Designing a minibinder against a DHHA1 domain protein

The binder covered a surface of the target, a DHHA1 domain protein, where strands, helices and loops come together. Aromatic and aliphatic side chains made up much of this surface, with charged residues around them. The binder was a helical protein of 74 residues.

Target sequence: MTIHHLSHTDLDGYGAQVITNHYFKNVKFYNSNYGKEIDEKFDQILAQISDKSVAQTQSNLISEQNGNSQNASENRGEGEAAKNDEKALILITDLNLTVEQCEAYEKAIANKNAKILLLDHHQSGVECASKFSWYFLDSSRCSTKITHDFFAKIYGVDASLNHFSDVVNAVDIWLKEDVNFEMGKVGLGLVANAKEINKTMFEAENSRYLFYLIERAREFFDAGDDYVGLDEAIFGFKKDFFKEDKNDTLSNLISAFVVKKLSEEKDKFSIKYNDLNGILTYNIGNTSVIGNDFLVANPDIDFFIDVTSKKTLSFRANGKVDVSLMAKNLVGGGGHVNASGGLFAGFKDSFSYENVKAQITDLITKKTILQG

Starting binder: MKFENFEEIREFLAILLAKVYKKYISFEDKDSEEAKKIKNLYKEVSELYFFVNTFDVDFEKAFKRAEKLVKELE

The predicted pose of the binder on its target:
Amino acid sequence: MTIHHLSHTDLDGYGAQVITNHYFKNVKFYNSNYGKEIDEKFDQILAQISDKSVAQTQSNLISEQNGNSQNASENRGEGEAAKNDEKALILITDLNLTVEQCEAYEKAIANKNAKILLLDHHQSGVECASKFSWYFLDSSRCSTKITHDFFAKIYGVDASLNHFSDVVNAVDIWLKEDVNFEMGKVGLGLVANAKEINKTMFEAENSRYLFYLIERAREFFDAGDDYVGLDEAIFGFKKDFFKEDKNDTLSNLISAFVVKKLSEEKDKFSIKYNDLNGILTYNIGNTSVIGNDFLVANPDIDFFIDVTSKKTLSFRANGKVDVSLMAKNLVGGGGHVNASGGLFAGFKDSFSYENVKAQITDLITKKTILQG
Amino acid sequence: MKFENFEEIREFLAILLAKVYKKYISFEDKDSEEAKKIKNLYKEVSELYFFVNTFDVDFEKAFKRAEKLVKELE
């Protein structure tokens, strides 16, 4: 059985996934903010799951040829799970859904070889919990603690997760008298401030990074109540994640990581301005360093644009293109020949890199004159 | 009691859940210690039912847990 675990992007959201990661090996992780992004992630999960009609047809053909699939299961004795297209579980934690979403998901899964389980604590889910047999709600615990308690019913308590679950619970449901509350606040900030890898651009890498940071923080949870020490150690954890062979500044380590990922996937991130080739990023962070390092490493690329949630465009070049003119033409901005910017007032923030790219491409098309 | 598959455990837990609910609503004082004990049993049966309704894993452990919950009702 493959588990597709979809959760929120806060400490409780990633915390529930840490629990799942400790209990199961065959898990895929997805993270979403509230609203329409959940639908996109659910559709992404569904695309990986076999239809029941295909699985049932294959099973019926095998049964007709071999007489009894039950006998075949007993005779094998080993896991041939890959051949039988085993049932998937869609596990949703720390995300509340609307009734309309629950209805759509139930309909969408009806012909899929999968089941849904939702574990949440948000009171707005009360109607869904009463209507849908897979929607579990308990507002007395955070989703991390609910998830641990559920798995413990069958697999027993994982004692290594008890304190972690209590720390996340204390901060998530705001138990300010709890001994774990201060440690929980540091953990909350650790996750909230972990912006070094952009989730929209680098989903898998971001998930791995957040798990890494939380697992490093758990060492402090288990070592006592030294929440000041954890706060002081966070910078070192971040550097350790990005460091390969040689130490460097965190800024340089992040830049090397991002440049590597962009260079490997140039086609995905490419844009054009007339006959010029560029790269488009979204909320990439230190555009001055990353943009320059990328253009130096990739001399076939003429310019670099980052767009932010605040509707800012930042332009970089490396001596071949005047991006001050590009900024002026596109958005009435300006700057220097190799570093410019402006405001794209019409920009609509998005959880989809492809939507962000489409908006910038449309802007460029409108502002660059073609005959006709 | 004896189960041969997960579907039988699920059916049993659904019946158990209904029995525990009926016992809970029969209390005049929902804040009594006995009513609180039954409310907690409802929570435990409900959580086990939600879990085994989606997972066909470790039949014997699921069976033993279901057995324990029946004894707590008595």

At the start, the binder's second helix and the loop after it lay across target Leu89, Leu117 and Phe136 on the strands, and Phe150, Phe151 and Ile154 on a helix. Target Lys115, Asp138, Arg141 and Lys153 supplied nearby charges. All structures and effects on binding described here came from computation, and none was measured in an experiment. Each round modified the best design so far, called the reference, and was judged against it.

Round 1. Changing binder phenylalanine 51 to glycine gave a poorer predicted binder. From the second helix, Phe51 had rested against target Phe150, Phe151, Ile154 and Tyr155. The glycine variant could not be placed reliably on the target. Glycine offers no side chain to cover a hydrophobic patch and tends to destabilize helices, and either effect could have contributed. The starting design remained the reference.

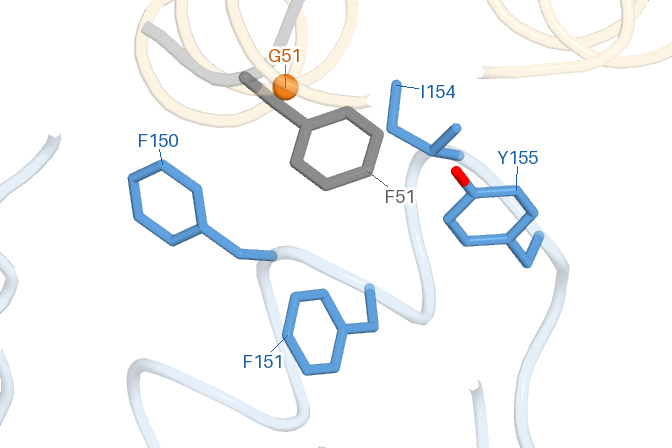
Phenylalanine 51 to glycine beside target Phe150, Phe151, Ile154 and Tyr155, with the old side chain in gray, the new residue in orange and target residues in blue. These views use one predicted model apiece and draw its polar contacts as dashes; the text follows the consensus of the predictions, so the two can differ.

Round 2. With binder phenylalanine 51 changed to leucine, computed binding went up. Leu51 kept the contacts with target Phe150 and Ile154 but gave up Phe151 and Tyr155, while binder Val57 came to rest against Ile154. Taken with the glycine result, this suggested that the site favored a hydrophobic side chain without needing a ring. The smaller leucine may have let its neighbors settle more comfortably, and it was carried forward.

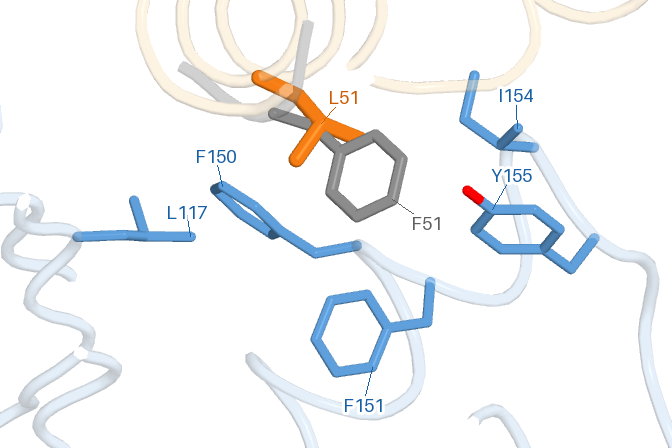
Phenylalanine 51 to leucine, with target Leu117, Phe150, Phe151, Ile154 and Tyr155.

Round 3. The substitution of binder lysine 43 to leucine sent computed binding sharply down. Lys43, in the second helix, had sat close to target Arg141, another positive charge. Removing such a pairing would ordinarily be expected to help, yet the variant had no dependable docking position. The contacts did not explain the loss, and the reference was unchanged.

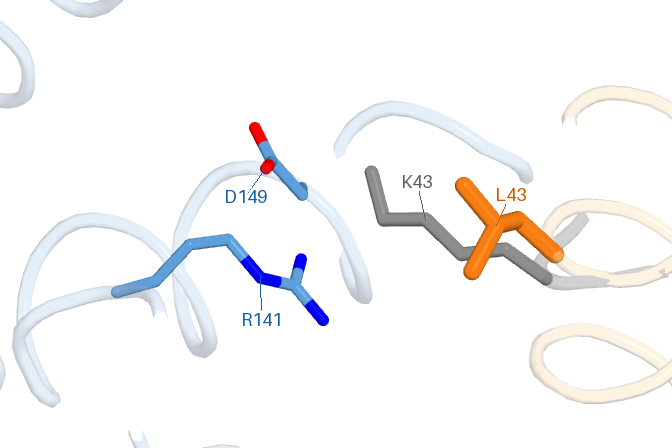
Lysine 43 to leucine, with the variant overlaid on the earlier design's pose near target Arg141 and Asp149.

Round 4. Binder glutamate 47 to serine made a much poorer predicted binder. Glu47, in the second helix, had formed salt bridges with target Arg141 and Lys153 and lain against Phe136 and Phe150, although it was also near the like charge of Asp138. With serine, the placement of the binder became uncertain. A short, neutral side chain could probably replace neither the charge pairing nor the reach across the aromatic rings. Glu47 stayed.

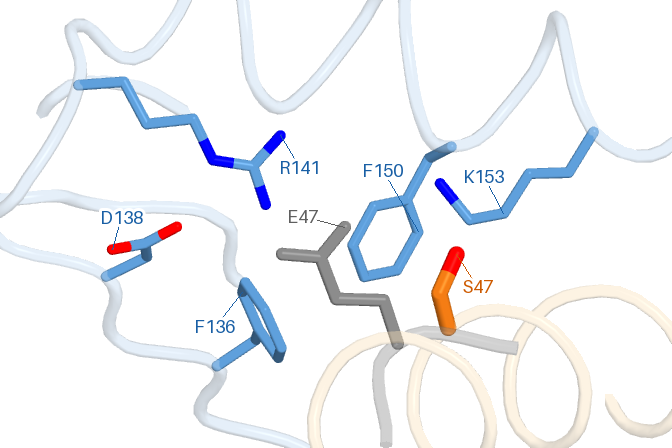
Glutamate 47 to serine, with target Phe136, Asp138, Arg141, Phe150 and Lys153.

Round 5. Computed binding went down when binder phenylalanine 50 was changed to leucine. The ring, also on the second helix, had spanned target Leu117, Ser133, Trp134, Tyr135, Phe136 and Phe150. Leucine held most of these but lost Ser133 and Tyr135. Elsewhere, binder Thr54 left target Trp134 and binder Asp56 lost a salt bridge to target Lys87, while the gains included a hydrogen bond from binder Asn53 to target Lys115, involving the backbone. In this setting the smaller side chain seemed to cover the patch less fully, and it was not kept.

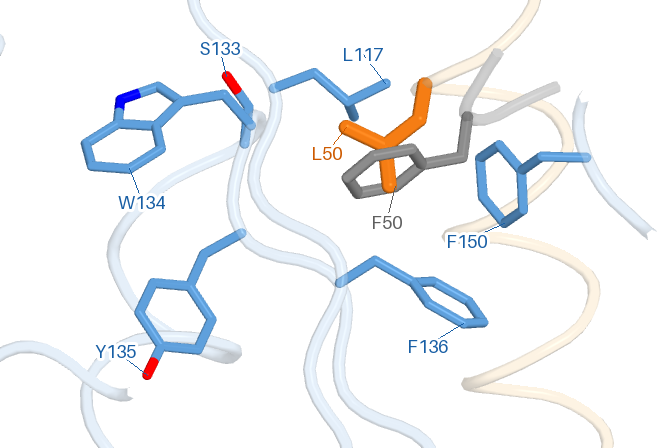
Phenylalanine 50 to leucine, with target Leu117, Ser133, Trp134, Tyr135, Phe136 and Phe150.

Round 6. Binder lysine 43 to leucine and phenylalanine 50 to leucine, made together, produced a better predicted binder. The binder shifted on the target. Leu43 now lay against target Phe136 and Asp138, and Leu50 reached everything the phenylalanine had, including Ser133 and Tyr135. Binder Tyr21 met target Ser130, binder Ser46 met Phe136, and binder Leu51 met Lys153. Binder Glu44 lost its salt bridge to Lys153, while binder Glu47 moved away from Phe136 and from the like charge of Asp138.

Each substitution had lowered computed binding alone, so the gain belonged to the pair. A plausible reading was that together they permitted a new seating in which both leucines fitted. This variant became the reference.

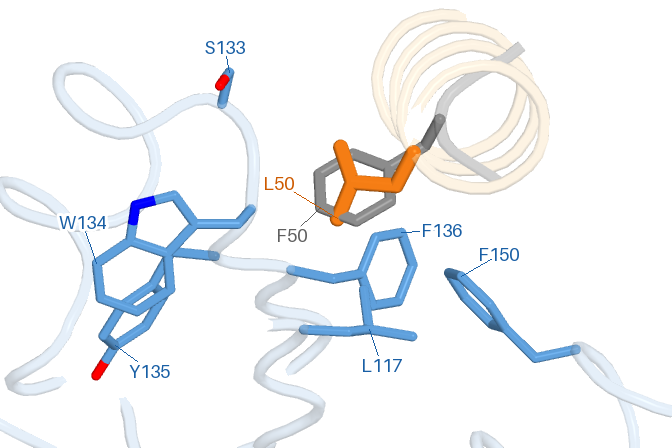
Phenylalanine 50 to leucine in the double substitution, with target Leu117, Ser133, Trp134, Tyr135, Phe136 and Phe150.

Round 7. Binder aspartate 56 to proline brought computed binding down a long way. Asp56, in the loop after the second helix, had no persistent target contact in the reference. Proline touched target Met1 and formed a backbone hydrogen bond with Tyr155, and binder Glu47 regained target Phe136 and its salt bridge to Arg141. However, binder Tyr21 lost target Ser130, Leu51 lost Lys153, and Phe55 lost Ile154. Proline restricts the backbone and may have pulled the binder out of its seating despite the new contacts. The variant was dropped.

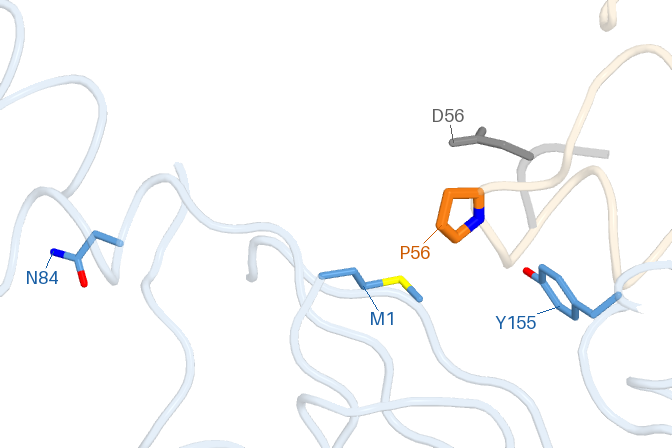
Aspartate 56 to proline, with target Met1, Asn84 and Tyr155.

Round 8. Combining binder leucine 50 to phenylalanine with aspartate 56 to glutamate gave a far poorer predicted binder. Leu50 had occupied the patch around target Trp134, Phe136 and Phe150, whereas Asp56 had no regular partner. No trustworthy model of the complex emerged. The variant recreated the pairing of Leu43 with Phe50 from round 3, which may have been the cause, but an effect of Glu56 could not be excluded. Neither substitution was kept.

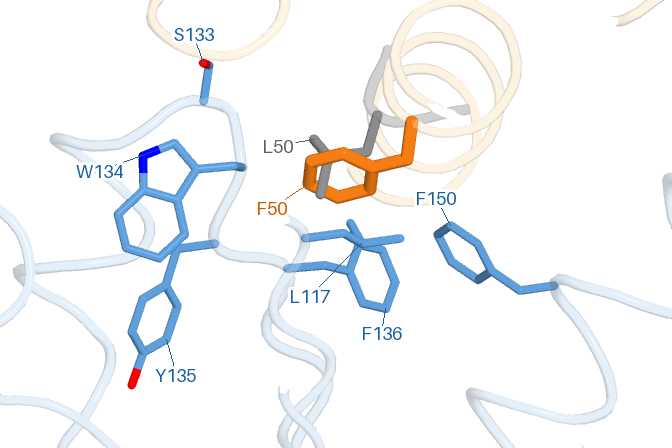
Leucine 50 to phenylalanine, with target Leu117, Ser133, Trp134, Tyr135, Phe136 and Phe150.

Round 9. After binder tyrosine 49 to asparagine and phenylalanine 55 to leucine, computed binding went down steeply. Tyr49, in the second helix, had touched target Ser133. Phe55 had reached from the loop into a hydrophobic cluster of target Met1, Leu89, Leu117, Phe151 and Ile154. The variant found no well-defined position on the target. Leucine may have been too small for that cluster, but both aromatic rings went at once and their effects could not be separated. The reference stood.

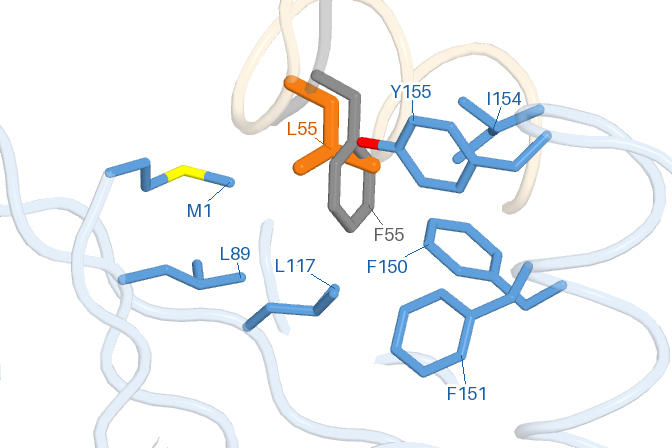
Phenylalanine 55 to leucine, with target Met1, Leu89, Leu117, Phe150, Phe151, Ile154 and Tyr155.

Round 10. Binder arginine 65 to serine yielded a poorer predicted binder. Arg65, in the third helix, had lain against target Lys153 despite their shared positive charge. Serine made no lasting target contact, although binder Glu47 picked up target Phe136 and binder Phe55 picked up Phe150. The long arginine side chain may have contributed more through contact, or through support of its helix, than it cost in repulsion. It was retained.

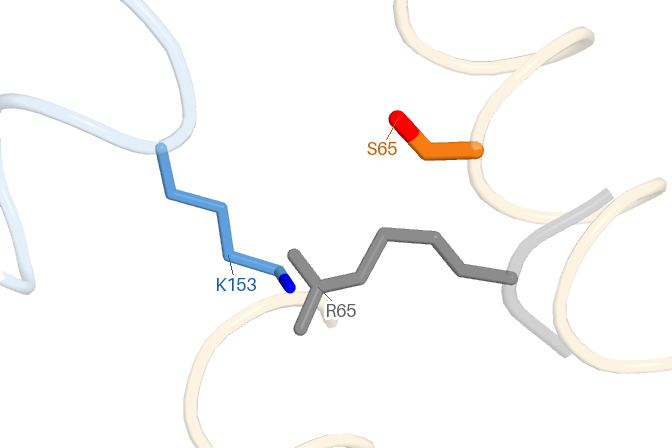
Arginine 65 to serine, with target Lys153.

Round 11. Changing binder tyrosine 49 to lysine drove computed binding far down. Lysine touched target Ser133 just as tyrosine had, and the losses appeared elsewhere: binder Leu51 parted from target Lys153, Thr54 from Leu89, and Phe55 from Phe151. The tyrosine ring may therefore have helped to position the helix and the following loop, although the local contact alone did not account for the result. Tyr49 stayed.

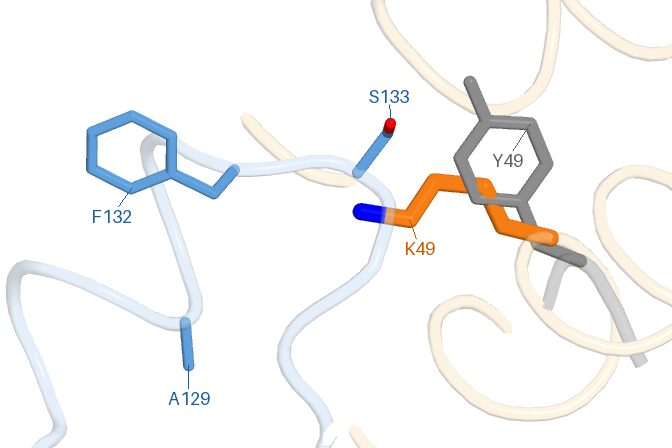
Tyrosine 49 to lysine, with target Ala129, Phe132 and Ser133.

Round 12. Computed binding went up with binder serine 46 to lysine. Ser46, in the second helix, had contacted only target Phe136. Lysine kept that contact, added Ser133, and formed hydrogen bonds to the backbone of target Ala129 and Tyr135. Its shape probably suited the site, since its long carbon chain could lie along the aromatic ring while its amino group reached backbone oxygens too distant for serine. This design became the reference.

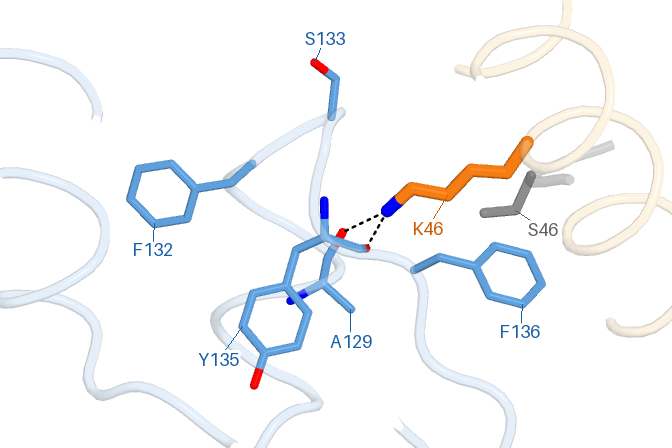
Serine 46 to lysine, with target Ala129, Phe132, Ser133, Tyr135 and Phe136.

Round 13. Binder tyrosine 49 to lysine, now alongside Lys46, gave a poorer predicted binder. Both tyrosine and lysine only grazed target Ser133, but in the variant binder Tyr21 lost target Ser130 and binder Lys46 lost Ser133. The decline was less severe than in round 11, and the lost contacts again lay at other positions, consistent with a supporting role for the ring. The substitution was not adopted.

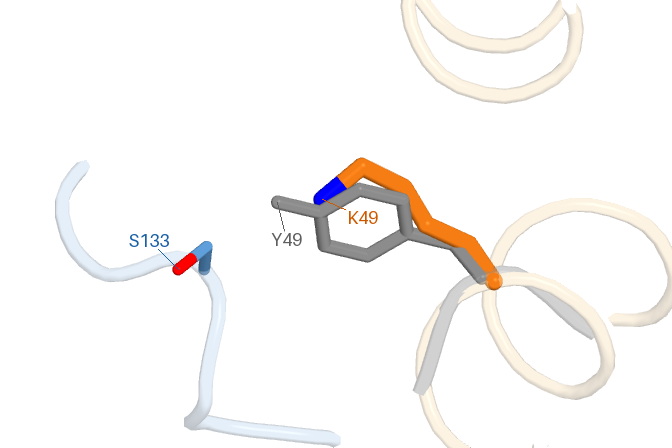
Tyrosine 49 to lysine in the design carrying Lys46, with target Ser133.

Round 14. Binder lysine 22 to aspartate together with lysine 37 to arginine made a better predicted binder. These positions, in the first and second helices respectively, had no sustained target contact before or after, so the contacts offered no explanation. A change in overall charge or in the binder's own fold might have mattered, but neither substitution was tested alone. Both were carried forward.

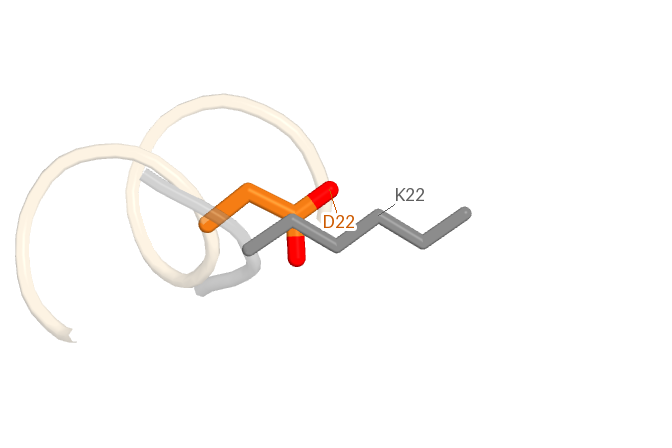
Lysine 22 to aspartate, with no target residue near enough to be drawn.

The design from round 14 was the best overall. It was a far better predicted binder than the starting design, and its interface was modelled with confidence. It differed from the start by Asp22, Arg37, Leu43, Lys46, Leu50 and Leu51.

Final binder: MKFENFEEIREFLAILLAKVYDKYISFEDKDSEEAKRIKNLYLEVKELYLLVNTFDVDFEKAFKRAEKLVKELE

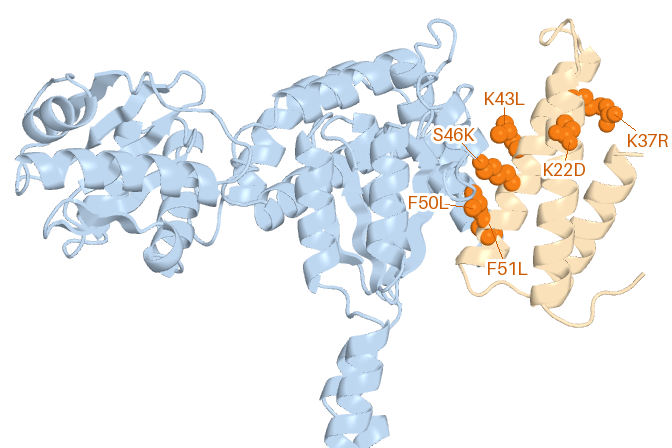
The whole final complex, with the target in pale blue, the binder in pale orange and the side chains that differ from the start as orange spheres.

The predictions favored an interface carried by the binder's second helix and the loop after it. Its hydrophobic center comprised binder Leu50 against target Leu117, Trp134, Phe136 and Phe150, and binder Leu51 against target Phe150, Lys153 and Ile154. Binder Thr54 and Phe55 extended it over target Leu89 and Leu117, with the phenylalanine also reaching Met1, Phe24, Phe151 and Ile154. Binder Leu43, beside target Phe136, was favored only together with Leu50.

Around that center, the predictions favored long polar side chains on the binder: lysine at 46 to reach the target backbone at Ala129 and Tyr135, glutamate at 47 to pair with target Lys153, and arginine at 65 to lie against that same lysine. They disfavored glycine at binder position 51, serine at 47 or 65, proline at 56, lysine in place of Tyr49, the joint loss of the rings at 49 and 55, and leucine at either 43 or 50 without the other.